Engineer: The target is the bacterial S23 ribosomal protein: MFQRSTCKRFNAMATIERFEKLEVWKTARKLTNRVYKHTQQEPFAKDFGRRDQIQRASVSVMSNIAEGFESRTQSIFVDHLGRARGSAGEVRAQLYVASDQGYLSDAEFEATYDLADKASRQLFRLIQYLESKPNASRVREKPASGRKASSTKSTWTHRSDLLRPNVPTSNVPTFQR

The starting minibinder is: MDLVDLVGRDENGLFAADSIRLFMYAAFGDDDQSPSDFDHPLLRENPKITEEQFIQILADHLQ

Predicted starting complex, target first:
Amino acid sequence: MFQRSTCKRFNAMATIERFEKLEVWKTARKLTNRVYKHTQQEPFAKDFGRRDQIQRASVSVMSNIAEGFESRTQSIFVDHLGRARGSAGEVRAQLYVASDQGYLSDAEFEATYDLADKASRQLFRLIQYLESKPNASRVREKPASGRKASSTKSTWTHRSDLLRPNVPTSNVPTFQR
Amino acid sequence: MDLVDLVGRDENGLFAADSIRLFMYAAFGDDDQSPSDFDHPLLRENPKITEEQFIQILADHLQ
């Protein structure tokens, strides 16, 4: 048991504690810790290529969440969350490779896979929330604002595109307005 | 305040209680939860929430 976190490092990050409060950050941190735990056990530890790739993918989930949160615009945050979700998918894919090589017990594979999949769902949920916020009109979701020169109206694509299967059943009300 | 900045404000600077529930579900929810599971008394009692109330809701949730 030795924790890998050190007090000094946590103190240095006190100014960014708020992204640490996001549930997806906590999930990503657990995922990364499991990846490092497994990649330090033989024979996985000796496969330097697979170890390096899956470790970097797991850390990338965490770093993209933090970088996006610390950005000043919601659009940049959403973009980073999308990248984080891609990295979670990479971890899931590489877990299959590790399992096929016999590096993980079935229980280790399932527990780590479940964390990566949970992070992916949490990221998707947060992205959908940010893209559908009622006052997101200040955000440029009038697609490609780059053309409209000013905040002209007319982007009338009030979609219920957000209602497609990414709305989990009916737990989340639809937000069209 | 970064967390409160993730929820939209109306023209009076207030937050809709339902918007806070959606945010809390998105930011803190578990797989089997829904926005209605985030039902702090202030959210039940008030359809519009001040920033100070929202900070209290977050503090109560985050410890």

Analyst: All structures and binding changes here are computed predictions, and none is confirmed by measurement.

Engineer: Does mutating the binder's Asp2 to Arg make it a better or a worse binder?

Analyst: A better one, by prediction, so this design becomes the baseline. In the opening loop, Asp2 grazes the target's Phe69, whereas Arg2 lies lightly against its Ile16 and Glu17. Binder Leu6 also gains contact with target Gln74. Replacing a negative charge with a positive one plausibly suits the acidic Glu17.

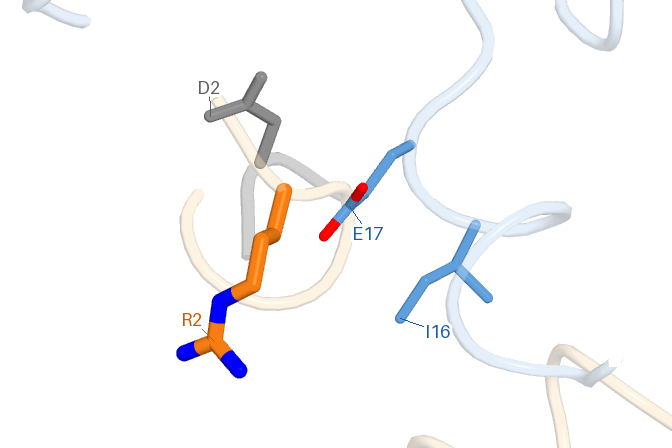
Asp2 to Arg near target Ile16 and Glu17, with the old binder overlaid on the new pose, the old side chain gray, the new one orange and target residues blue. These views use one predicted model apiece and draw its polar contacts as dashes; the text follows the consensus of the predictions, so the two can differ.

Engineer: Tell me whether Leu22 to Gln binds better or worse than the baseline.

Analyst: Neither; predicted binding is about equal, so Leu stays. From the binder's first helix, either side chain rests against the target's Tyr129, suggesting that this contact tolerates a polar residue.

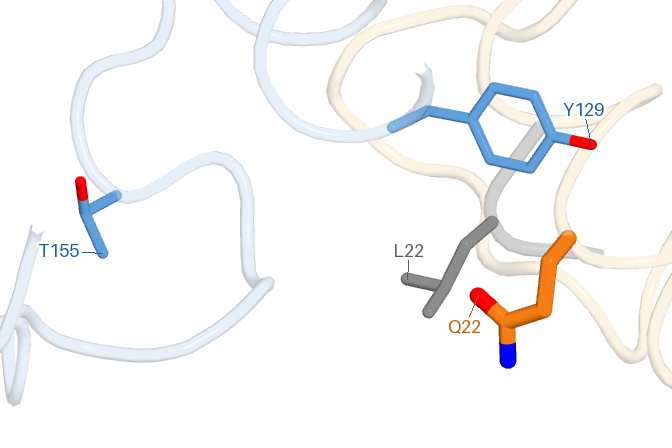
Leu22 to Gln, with target Tyr129 and Thr155.

Engineer: What is the expected outcome of Leu22 to Phe?

Analyst: Likely comparable to the baseline, which stands. The ring only brushes target Tyr129, and contacts elsewhere are both gained and lost. Neither an amide nor an aromatic ring seems to offer more than leucine here.

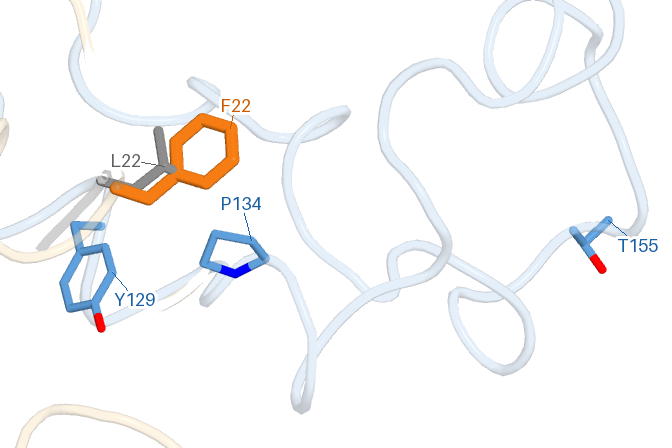
Leu22 to Phe, with target Tyr129, Pro134 and Thr155.

Engineer: Briefly, what is the binding consequence of Ala26 to Asn?

Analyst: None predicted, so Ala stays. This first-helix alanine nestles against the target's Leu126 and Tyr129. Asn keeps only Tyr129, and binder Leu6 loses target Gln74, at no evident cost.

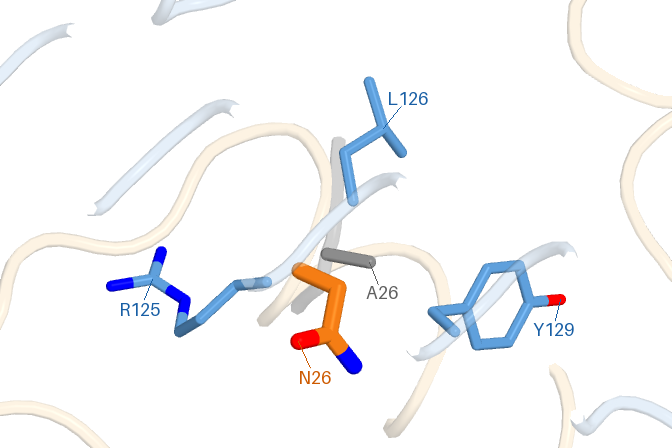
Ala26 to Asn, with target Arg125, Leu126 and Tyr129.

Engineer: Does Met1 to Ile make a better or a worse binder?

Analyst: Neither; it is modelled as comparable, and Met remains. At the binder's tip, Met touches the target's Thr73 and Phe77. Ile keeps Phe77 and trades Thr73 for Phe69, with which it also forms a backbone hydrogen bond. The exchange appears to balance out.

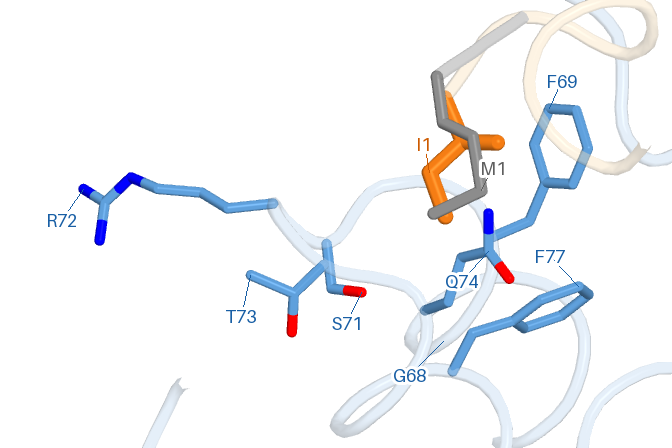
Met1 to Ile, with target residues including Phe69, Thr73 and Phe77.

Engineer: Is binding better or worse with Asp5 to Glu?

Analyst: About equal in the prediction, so Asp stays. Either acidic loop residue only skims the target's Lys133, and the longer one forms no salt bridge.

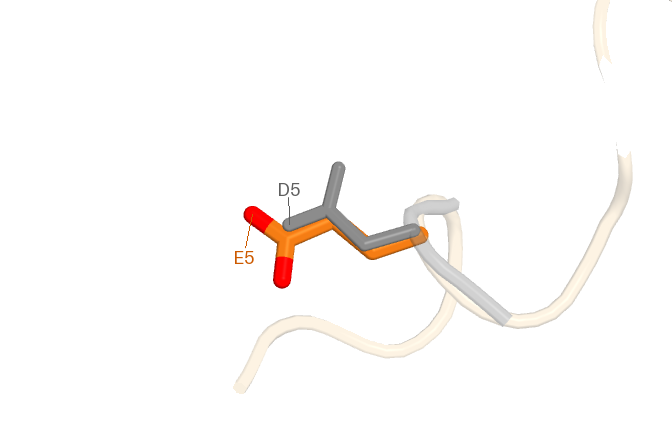
Asp5 to Glu, with no target residue close enough to draw.

Engineer: Report the expected outcome of Ile55 to Val.

Analyst: Likely comparable, leaving the baseline unchanged. Both branched side chains reach the target's Ile16 from the binder's third helix, so the extra carbon of Ile seems dispensable. Binder Leu62 loses target Thr15 without apparent penalty.

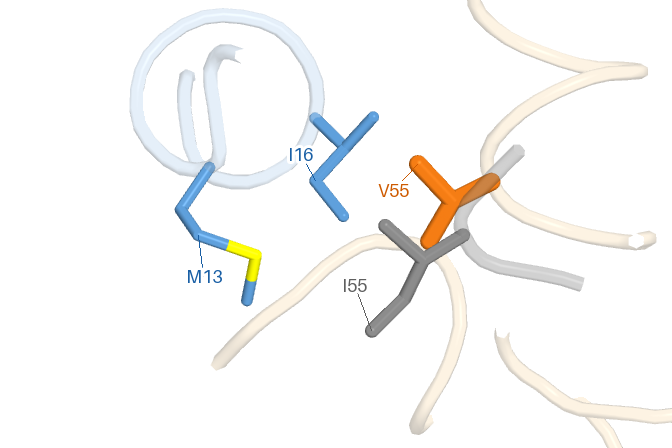
Ile55 to Val, with target Met13 and Ile16.

Engineer: What is the effect of Leu6 to Phe?

Analyst: None expected, and Leu is retained. This loop leucine lies against the target's Gln74, Phe77 and Leu130, while its backbone hydrogen-bonds to target Tyr129 and Lys133. Phe exchanges Gln74 for target Phe69 and drops the Lys133 bond. This largely hydrophobic patch appears to accept either residue.

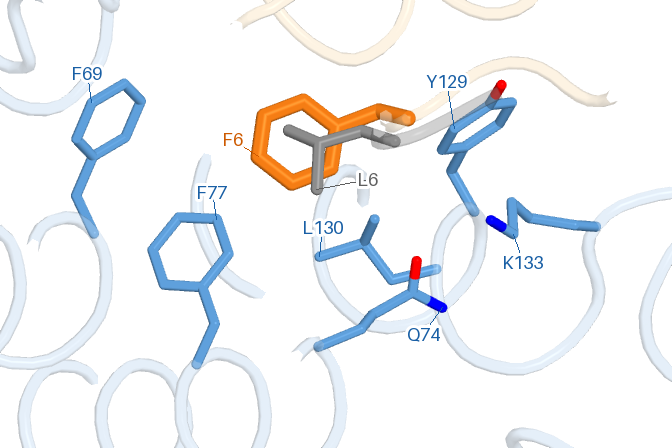
Leu6 to Phe, with target Phe69, Gln74, Phe77, Tyr129, Leu130 and Lys133.

Engineer: Does Arg2 to Lys give a better or a worse binder?

Analyst: Neither, by prediction, so Arg stays. Lys turns a light touch on the target's Glu17 into a salt bridge, but among other shifts, binder Leu3 loses its backbone hydrogen bond to target Ile16. With Lys matching Arg, and Arg beating Asp, charge may matter more than the particular side chain.

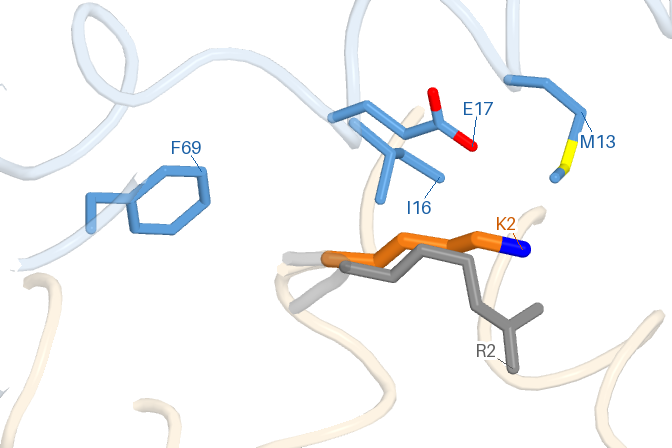
Arg2 to Lys, with target Met13, Ile16, Glu17 and Phe69.

Engineer: Tell me whether Ala26 to Met binds better or worse than the baseline.

Analyst: Worse, as computed, so Ala is kept. Met holds on to target Tyr129, loses Leu126 and meets Arg125, including through a backbone hydrogen bond. Asn also loses target Leu126 without harm, so that loss alone is no explanation. The longer methionine may be harder to accommodate.

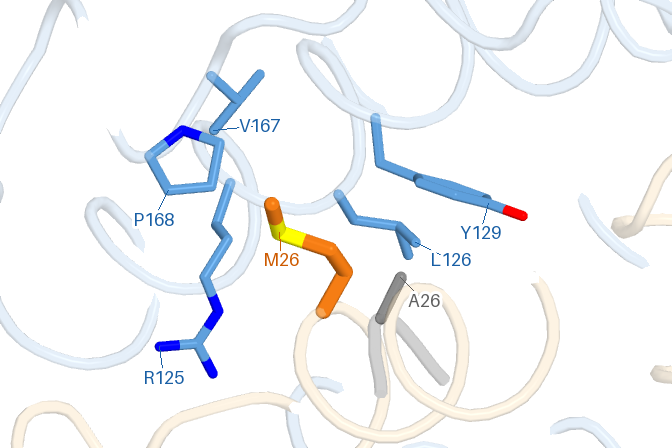
Ala26 to Met, with target residues including Arg125, Leu126 and Tyr129.

Engineer: What outcome is expected for Gly8 to Asp?

Analyst: Likely improved, and Asp8 joins Arg2 in the baseline. The loop glycine hardly reaches the target's Lys133, whereas Asp forms a salt bridge with it. That charge pairing probably explains the gain, which comes even as binder Leu6 loses target Gln74.

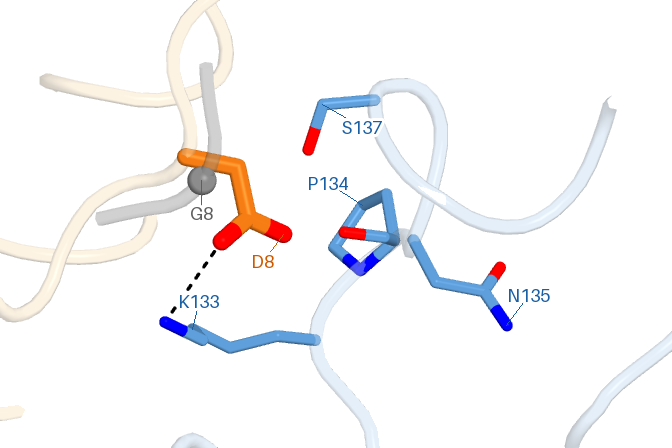
Gly8 to Asp, with target Lys133, Pro134, Asn135 and Ser137.

Engineer: Briefly describe the binding consequence of Ala27 to Trp.

Analyst: A large predicted decline, so Ala stays. In the first helix, Ala27 shares a backbone hydrogen bond with the target's Glu23. Trp loses it and lodges against target Leu22, Phe69, Phe77, Leu126 and Leu130. The binder shifts, and its Leu6, Ala26 and Ile55 lose target Phe77, Leu126 and Ile16, respectively. The bulky ring seems to reach that hydrophobic patch only by displacing the surrounding interface.

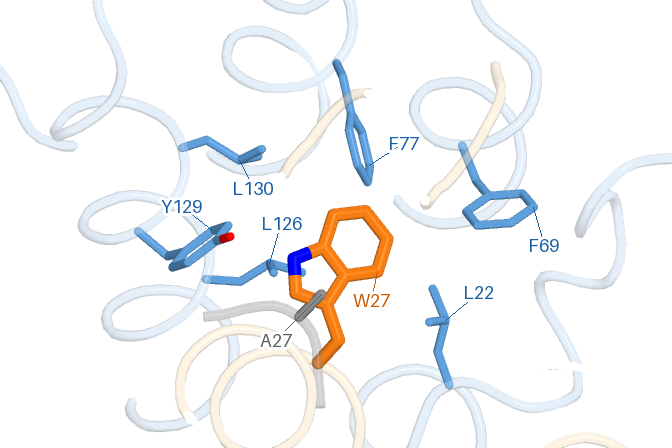
Ala27 to Trp, with target Leu22, Phe69, Phe77, Leu126, Tyr129 and Leu130.

Engineer: Does Val7 to Ile make a better or a worse binder?

Analyst: A worse one in the prediction, so Val remains. This loop valine grazes the target's Tyr129 and Lys133, and Ile grazes only Tyr129. Such faint contacts do not explain the decline.

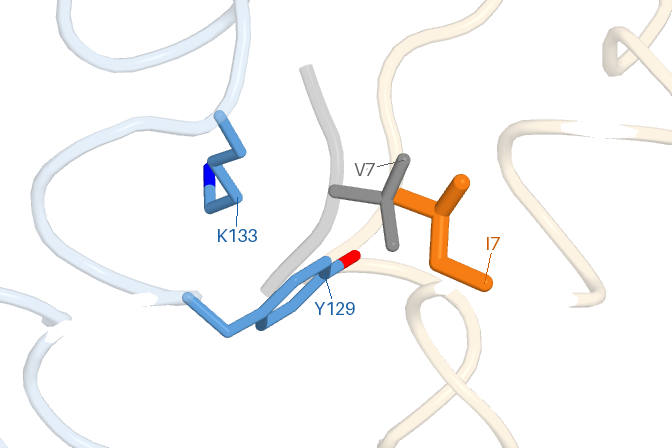
Val7 to Ile, with target Tyr129 and Lys133.

Engineer: Is binding better or worse with Leu3 to Phe?

Analyst: Better, as modelled, and Phe3 enters the baseline. It keeps the loop leucine's contacts with target Ile16 and Phe69 and the backbone hydrogen bond to Ile16, while extending to the target's Lys21 and Leu22. The ring probably fills this mostly hydrophobic site more fully. Nearby, binder Met1 gains target Phe69, and binder Asp5 and Leu6 engage target Gln74, although binder Asp31 loses a salt bridge to target Arg125.

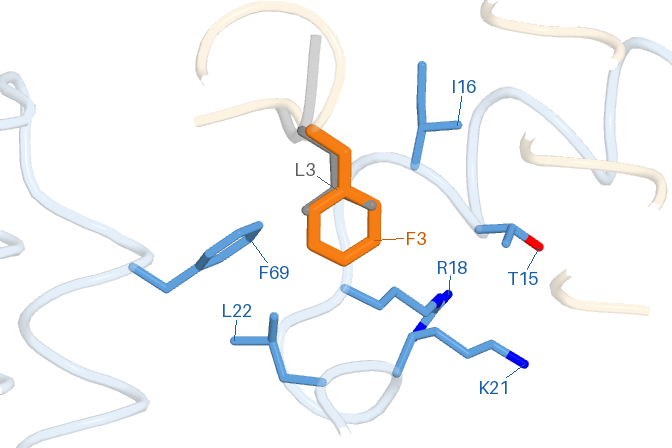
Leu3 to Phe, with target Thr15, Ile16, Arg18, Lys21, Leu22 and Phe69.

Engineer: Report the expected outcome of Ala59 to Gln.

Analyst: Likely comparable, so the baseline holds. Both residues sit against the target's Ala12 from the third helix, and the added amide finds no new partner.

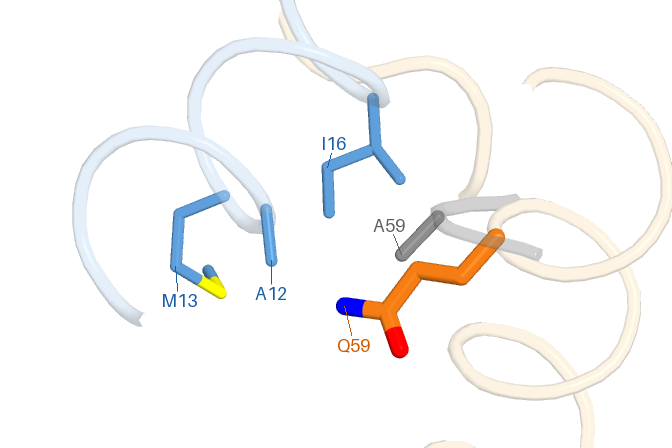
Ala59 to Gln, with target Ala12, Met13 and Ile16.

Engineer: What is the effect of Arg9 to Lys?

Analyst: None predicted, and Arg stays. This loop arginine has no lasting contact with the target, and Lys merely brushes the target's Asn135, so the swap keeps the charge at a seemingly peripheral position.

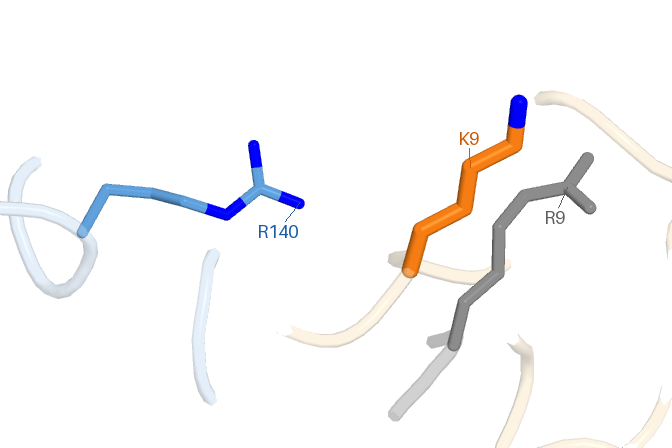
Arg9 to Lys, with target Arg140.

Engineer: Which design is best overall?

Analyst: The one combining Asp2 to Arg, Gly8 to Asp and Leu3 to Phe, which is predicted to bind far better than the start: MRFVDLVDRDENGLFAADSIRLFMYAAFGDDDQSPSDFDHPLLRENPKITEEQFIQILADHLQ

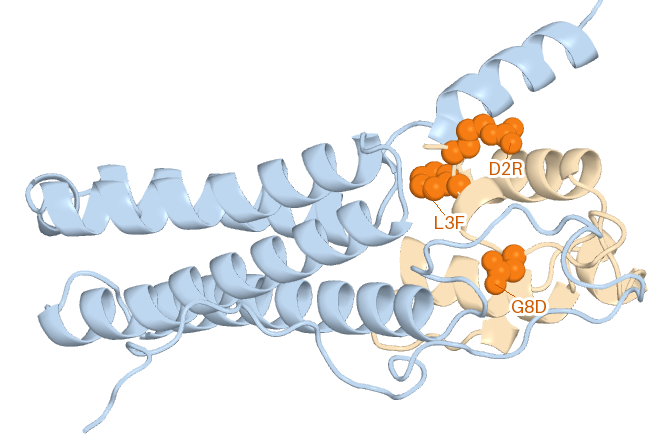
The whole final complex, with the target pale blue, the binder pale orange and its changed side chains, Arg2, Phe3 and Asp8, as orange spheres.

Engineer: What does this target want from a binder?

Analyst: The predictions favor an opening loop that combines hydrophobic contact with matched charges. That means Phe at binder position 3 against target Ile16, Leu22 and Phe69, Leu or Phe at 6 by target Leu130, a positive residue at 2 near target Glu17, and Asp at 8 facing target Lys133.

In the first helix, they favor keeping alanine at 26 and 27, while binder Phe23, Tyr25 and Phe28 cover target Tyr129, Arg125 and Lys21. Binder Ile55 and Leu58 add hydrophobic contact with target Ile16. Binder Asp30, Asp31, Glu52 and Asp60 pair with target Lys118, Arg121, Arg9 and Lys8, though no mutation tests those acids or the helix aromatics.

The predictions disfavor Met at 26, Ile at 7 and especially Trp at 27. Extra bulk appears to help where it extends existing contacts, and to hurt where it pushes the binder out of position.